# A minibinder against phenol acid carboxylase

The starting design is a helical minibinder of 67 residues that lays its second helix across a eukaryotic phenol acid carboxylase, with its first and fourth helices adding contacts. Every structure and binding effect described here is computed, not measured.

Target: MPITVPGYHTNTTLHPSFDEDIRDVHLLYDYDAEGEDGTPQKWRYEMWFFSHDRIVYSIHGGPMAGRLNYQTVAFQCIRPGELWQCNWLEETGTIVSLVYDIKNAKITTMIGFSKGHWENSKEAHGDKRNPEDYARWRKLADIGTNRDRLILSEQATILETSKGAGNLVPIAPDAETLAVHSAASSNK

Starting design: SRPYRVFLRALQRANRTGRANLRSLFFFGMEAAKAGLSPRERRELRRAARGHRQARQFLEQLLASMR

Computed backbone of the complex, before any changes:
């Protein structure tokens, strides 16, 4: 059975520990943040490692609160039982590399916001399952150049780890992927 | 504008304390950039960011991208 990640290329096969370390793992994690007046806040995220190449997440706190998403991803094992990397391209053109640090209970990310995303952050709100939101996100990806990206490198603390969906909705078998996005834009 | 004032105050806090919450600063800056920034406002923001290297670097990248 081929292990493929649509639109991604890798020399890394999925490590056998995936089923124990990653599959069906559900995370609640907080970014330390501030309100507009400087009052300390926690901005909560929820993530579910749905399958060998898919994640589901929702944002509960902060300016992007209410955003619901799922993504096709590439997983790489850095160290079995301890550290995994998860990489994806968002419909907005934003690139994310996420490291799940099991041992230290940390999420460490590099987020390369596209110009469309960072300049129009309110337009990046919504739910990928909503066709209007999906289409609007894809248009944001067309704005700007690679030099216009803003890079955010950040770390969050994992509060809870469990198995199962938590409050998240499973991905339908026919749900759109990055590969569908790439195919739809070709030769038209 | 209100997004400008929120961003300015966040930079001022970073300057005063020597600490910055970069996630919040990033999102406040994005909102301020959408609203547009006058030359006077840009000078005020630069002054406010002087005390924090990462905040200053982010501000300069943001301002350069707003052309």
């Amino acid at each position: 059975m081929p292990i493929t990640v649509p639109g991604y290329h890798t020399n890394t096969t999925l490590h056998p520990s995936f089923d124990e370390d990653i599959r069906d793992v559900h995370l609640l994690y907080d970014y330390d943040a501030e309100g507009e007046d400087g009052t300390p806040q926690k901005w909560r995220y929820e993530m579910w490692f749905f399958s060998h190449d898919r994640i589901v997440y929702s944002i509960h706190g902060g300016p992007m609160a209410g955003r619901l998403n799922y993504q096709t991803v590439a997983f790489q094992c850095i160290r079995p039982g301890e550290l995994w990397q998860c990489n994806w391209l968002e419909e907005t053109g934003t690139i994310v590399s996420l490291v799940y640090d099991i041992k230290n209970a940390k999420i460490t990310t590099m987020i390369g916001f596209s110009k469309g995303h960072w300049e129009n952050s309110k337009e990046a709100h919504g739910d990928k399952r909503n066709p209007e939101d999906y289409a609007r996100w894809r248009k944001l990806a067309d704005i700007g150049t690679n030099r216009d990206r803003l890079i955010l490198s950040e770390q969050a603390t994992i509060l809870e780890t469990s198995k199962g969906a938590g409050n998240l909705v499973p991905i339908a078998p026919d749900a759109e992927t990055l590969a569908v996005h790439s195919a739809a834009s070709s030769n038209k | 504008s209100r997004p400008y004032r929120v961003f300015l105050r966040a930079l001022q806090r970073a300057n005063r304390t020597g600490r910055a919450n970069l996630r919040s600063l990033f999102f406040f800056g994005m909102e301020a950039a959408k609203a547009g920034l006058s030359p006077r406002e840009r000078r005020e923001l630069r002054r406010a960011a002087r005390g924090h290297r990462q905040a200053r670097q982010f501000l300069e990248q943001l301002l350069a991208s707003m052309r």

On binder helix 2, Phe26, Phe27 and Met30 cover a hydrophobic target surface that includes Trp43, Pro63, Phe113, Trp118 and Leu152, while binder Arg23 pairs with target Glu154. On helix 1, Arg2 and Arg13 form salt bridges with target Glu36 and Glu34, respectively. Helix 4 rests against target Trp118 and Leu150.

## The Trp118 flank and the acidic stretch of the target

Mutant 1, P3D with S65R, is predicted to bind more tightly than the start. Binder Arg65 keeps the serine's contacts with target Lys115 and Trp118, extends over Asp148 and Leu150, and takes over binder Gln61's hydrogen bond to the target Arg149 backbone. Binder Asp3 only grazes target Lys122, so the arginine's reach is a plausible explanation, though neither edit is isolated. This becomes the working design, the baseline for further edits.

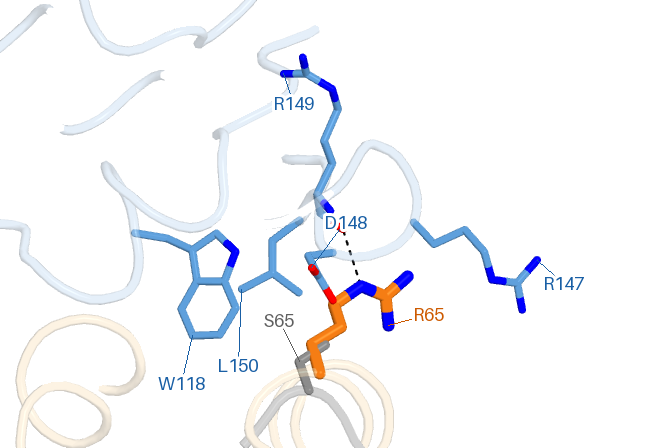
S65R beside target Trp118 and Arg147 to Leu150, with the old side chain gray, the new one orange and target residues blue. Here and below, any dashes link polar atoms that lie close in one sampled model; the text follows the consensus of the predictions, so the two can differ.

Mutant 2, V6S with R65Q, is predicted to bind much more weakly and is dropped. Binder Ser6 still touches target Glu36. Binder Gln65 bonds to the target backbone from Arg147 to Arg149 but loses Leu150, suggesting that extra hydrogen bonds do not repay the pair's loss of nonpolar surface and charge.

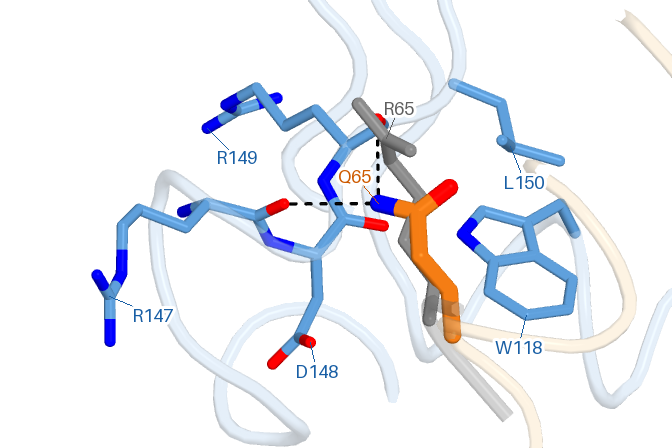
R65Q with target Trp118 and Arg147 to Leu150.

Mutant 3 combines F28Y and K34R, and predicted binding is tighter. Binder Phe28 simply leans on target Glu36, whereas tyrosine hydrogen-bonds to the Glu34 and Glu36 backbone and also meets Gly35, Trp43 and Pro63. Its hydroxyl may anchor the ring. Binder Arg34 stays against target Lys122 without the lysine's close approach of like charges. Both edits join the working design.

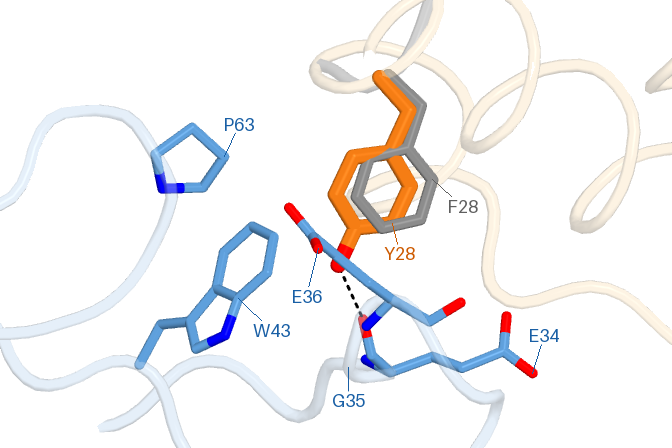
F28Y among target Glu34 to Glu36, Trp43 and Pro63.

Mutant 4, V6Y with R65H, is predicted to bind more weakly and is set aside. Binder His65 gains a hydrogen bond to target Asp148 but loses Leu150 and the Arg149 backbone. Binder Tyr6 remains on target Glu36, whose salt bridge with binder Arg2 disappears.

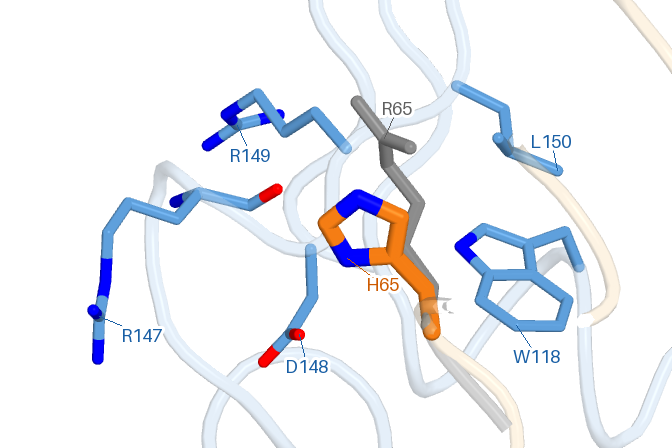
R65H near target Trp118, Asp148 and Leu150.

## The face of binder helix 2

With V6A and F27I, mutant 5 is expected to bind much more weakly, and neither edit is kept. Binder Phe27 spans target Trp43, Pro63, Met64, Phe113 and Leu152, while isoleucine reaches only Trp43 and Pro63, probably leaving the hydrophobic patch underfilled. Binder Ala6 retains contact with target Glu36.

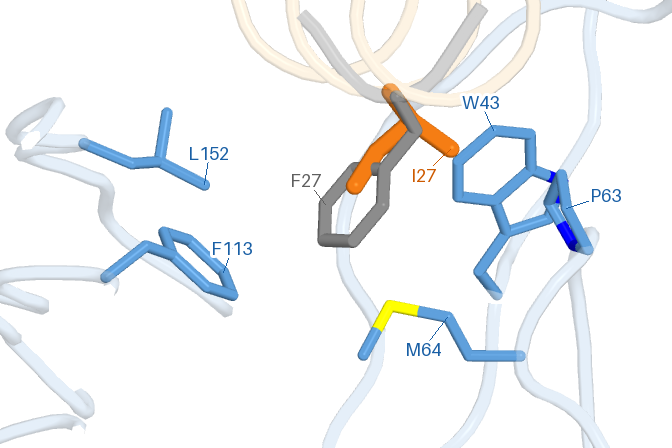
F27I against target Trp43, Pro63, Met64, Phe113 and Leu152.

Mutant 6 carries F27D, R34E and L62V and is predicted to bind more weakly. Binder Asp27 loses the same contacts as isoleucine, and Val62 nearly lets go of target Trp118. Binder Glu34, however, gains hydrogen bonds to target Ser121 and Lys122, which may offset some of the loss. The working design stands.

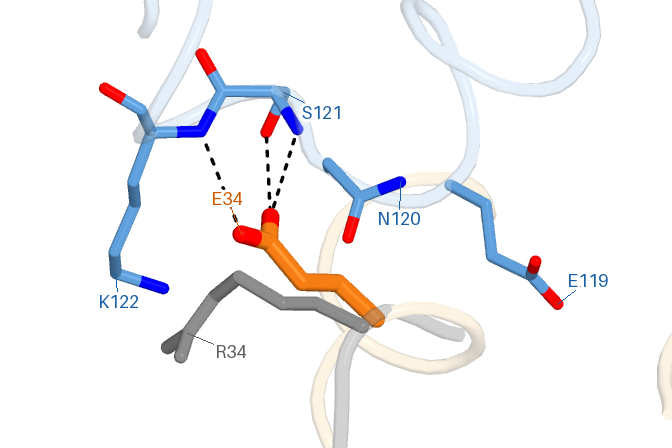
R34E alongside target Glu119 to Lys122.

Mutant 7, S24Q with R34M, is predicted to bind much more weakly and is discarded. The complex cannot be modelled reliably, so its contacts are unknown. Binder Ser24 normally bonds to the target Glu34 backbone, where glutamine may not fit, but replacing binder Arg34 beside target Lys122 could also matter.

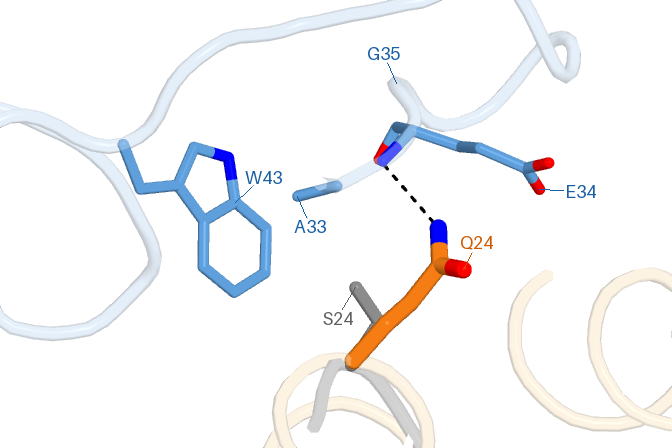
S24Q with target Ala33 to Gly35 and Trp43.

For mutant 8, A33R with M66Y, computed binding is much weaker, so both edits are left behind. Binder Ala33 and Met66 each touch target Trp118, and neither replacement does. Binder Arg33 finds a salt bridge with target Glu119, but this apparently cannot compensate, especially as binder Arg65 also loses target Lys115, Arg149 and Leu150.

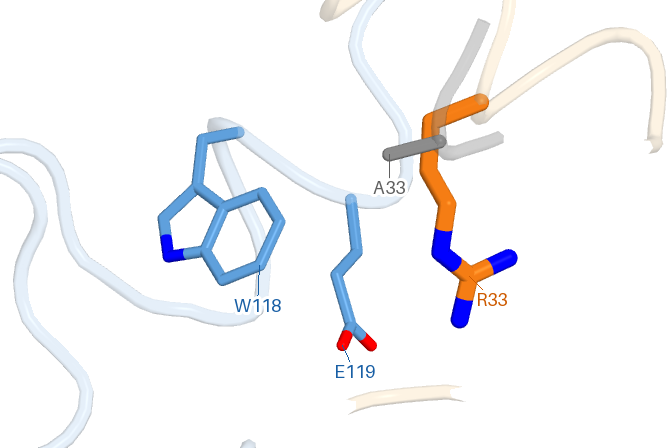
A33R beside target Trp118 and Glu119.

Mutant 9 brings E31Q, L37F and R67N, and is predicted to bind more tightly. Binder position 31 trades a hydrogen bond to target Ser121 for contact with Pro63, and binder Asp3 now pairs with target Lys122. Binder Phe37 makes no lasting contact, and Asn67 only brushes target Lys115. These small shifts do not clearly explain the gain. All three edits enter the working design.

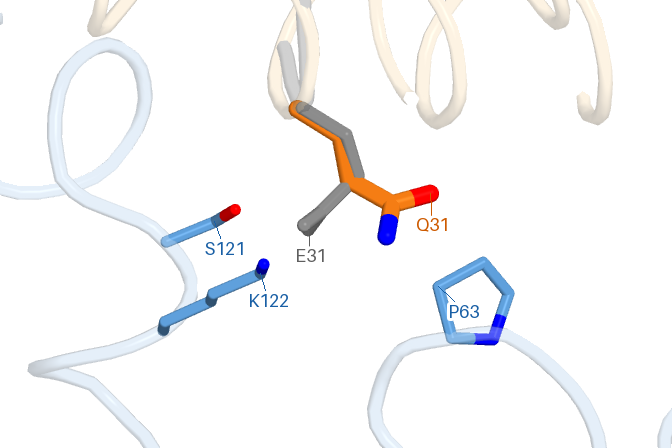
E31Q with target Pro63, Ser121 and Lys122.

## The target strands and the Glu36 loop

Mutant 10, with R13W, R23F and R65N, is predicted to bind much more weakly and is not kept. Binder Trp13 forfeits the salt bridge to target Glu34, and binder Phe23 loses both the bridge to target Glu154 and the hydrogen bond to Tyr45. Binder Asn65 gives up target Lys115 and Leu150. Removing so much positive charge opposite acidic residues is probably costly.

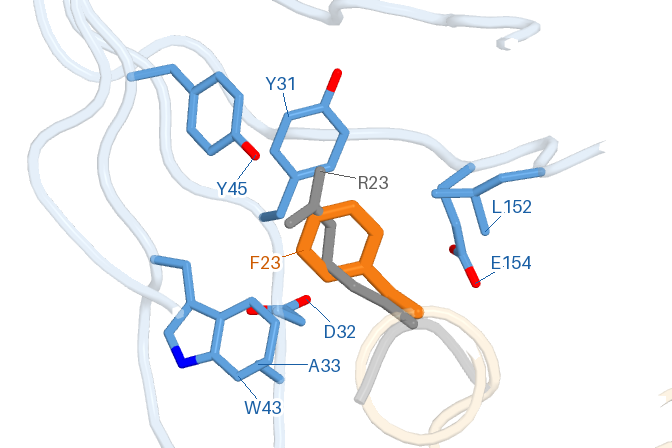
R23F among target Tyr31, Trp43, Tyr45, Leu152 and Glu154.

Y28M and E41Q give mutant 11 weaker predicted binding, leaving the working design unchanged. Lacking the ring and hydroxyl, binder Met28 loses the tyrosine's hydrogen bonds and merely skims target Glu34 to Glu36. Binder position 41 has no steady contact either way, which makes position 28 the likelier cause.

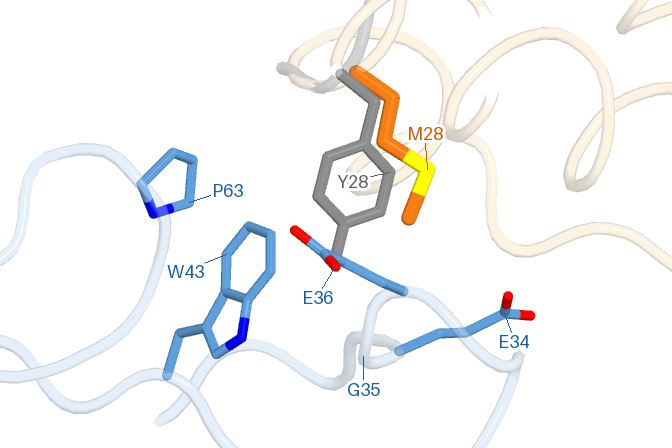
Y28M near target Glu34 to Glu36, Trp43 and Pro63.

Mutant 12, V6Y with S24W, is expected to bind much more weakly and is dropped. No trustworthy placement emerges. Since V6Y still allows a modelled complex in mutant 4, suspicion falls on tryptophan crowding the spot where binder Ser24 meets target Glu34.

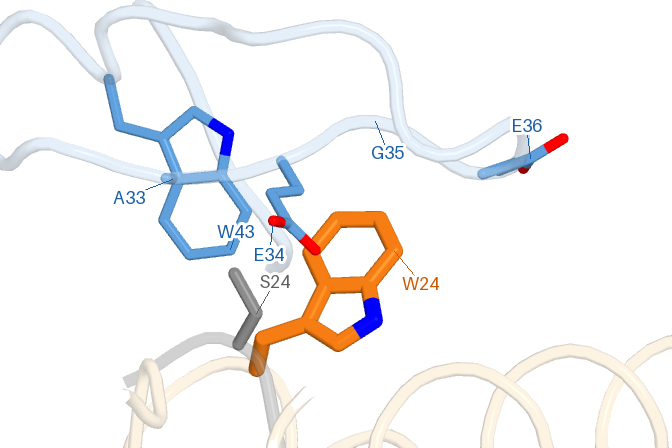
S24W beside target Ala33 to Glu36 and Trp43.

Mutant 13 pairs R13K with A33L and is predicted to bind much more weakly. Binder Lys13 preserves the salt bridge to target Glu34 but lacks arginine's bond to the Glu36 backbone. Binder Leu33 touches target Glu119 as well as Trp118, while binder Ser24, Phe26 and Gln31 each shed packing, perhaps because the added bulk shifts helix 2. Neither edit stays.

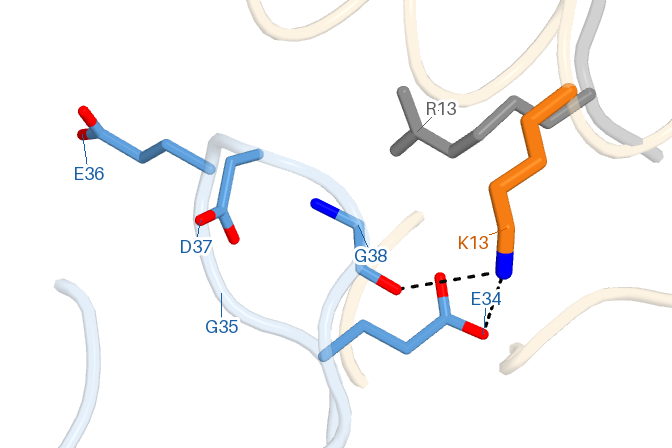
R13K along target Glu34 to Gly38.

## Around target Leu150

Mutant 14, with N21S, A33R and R65S, is computed to bind much more weakly and is discarded. Binder Ser21 lacks asparagine's bond to the target Asp32 backbone, and binder Ser65 retains only target Trp118. Binder Arg33 again pairs with target Glu119, this time keeping Trp118, without rescuing the combination.

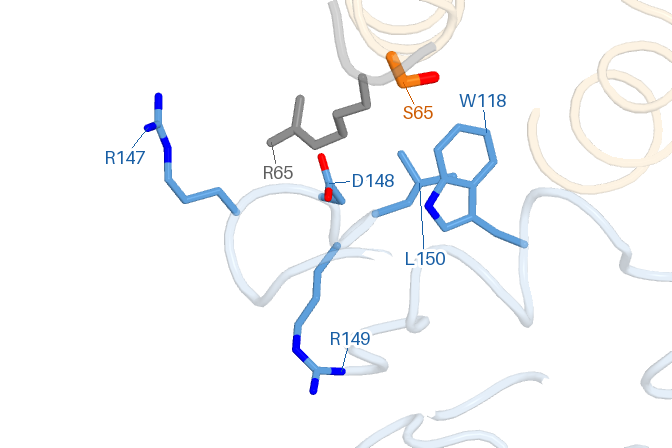
R65S opposite target Trp118 and Arg147 to Leu150.

In mutant 15, R13E and R65L make predicted binding much weaker, and the working design stays. Binder Glu13 loses its hold on the target, plausibly repelled by Glu34 and Glu36. Binder Leu65 preserves arginine's packing but not its bond to the target Arg149 backbone.

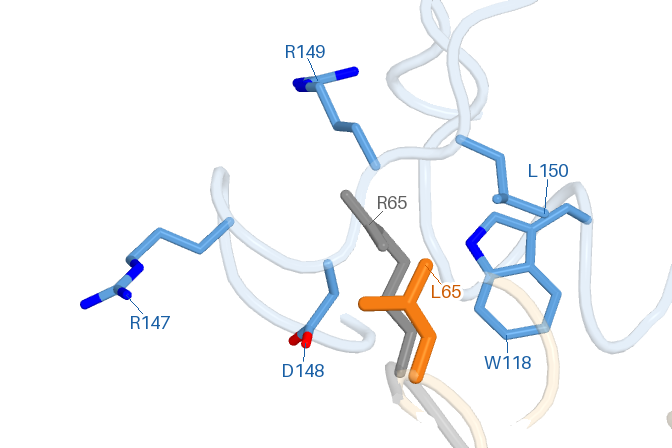
R65L with target Trp118, Asp148, Arg149 and Leu150.

Mutant 16, F26T with Y28Q, is predicted to bind much more weakly and is set aside. Binder Thr26 keeps target Leu152 but loses Phe113, Leu150 and Ile151, and binder Gln28 hardly reaches target Glu34 to Glu36. Smaller polar side chains seem unable to replace this pair of rings.

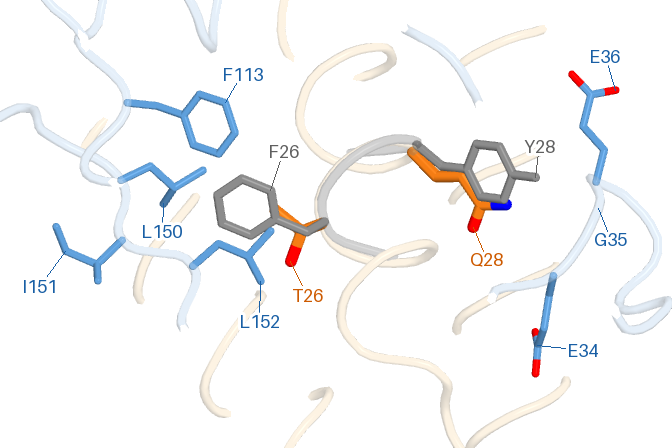
Y28Q and F26T with target Glu34 to Glu36, Phe113 and Leu150 to Leu152.

Mutant 17, R2Y with R65F, is predicted to bind about as tightly as the working design, which is retained. Binder Tyr2 replaces the salt bridge to target Glu36 with a hydrogen bond and packing. Binder Phe65 lies against target Arg149 instead of bonding to it, and still covers Trp118, Asp148 and Leu150. Broad contact may substitute for charge here, or the edits may cancel.

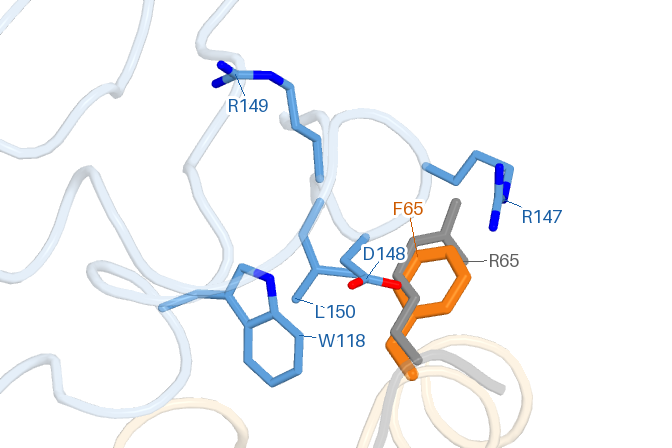
R65F against target Trp118 and Arg147 to Leu150.

## The whole interface

The best design is mutant 9, which carries P3D, F28Y, E31Q, K34R, L37F, S65R and R67N. Its modelled interface is confident, and it is predicted to bind much more tightly than the start.

Final design: SRDYRVFLRALQRANRTGRANLRSLFFYGMQAARAGFSPRERRELRRAARGHRQARQFLEQLLARMN

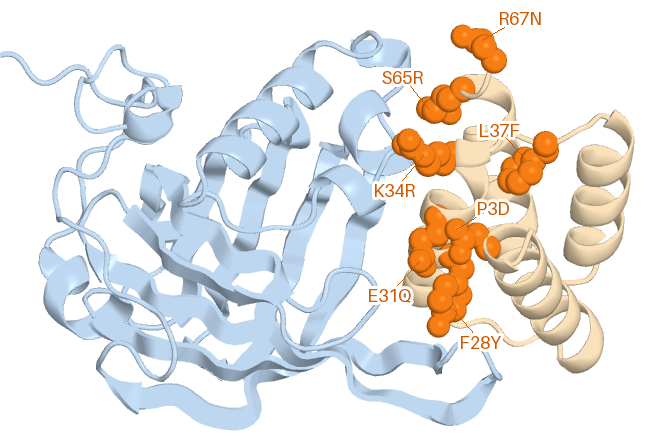
The final complex, with the target pale blue, the binder pale orange and side chains that differ from the start as orange spheres.

Because every mutant combines edits, preferences at single positions are inferences. The predictions favor an aromatic center on binder helix 2, with Phe26 and Phe27 covering the hydrophobic patch and Tyr28 bonding to the target backbone. Around it, they favor binder Arg13 and Arg23, which add hydrogen bonds to their salt bridges with target Glu34 and Glu154. Binder position 65 appears to need a large side chain reaching from target Trp118 to Leu150, either arginine or possibly phenylalanine.

The predictions disfavor enlarging binder Ser24 or Ala33, shrinking the central rings, and placing an acid at binder position 13. They also favor preserving existing packing over trading it for one new salt bridge or hydrogen bond.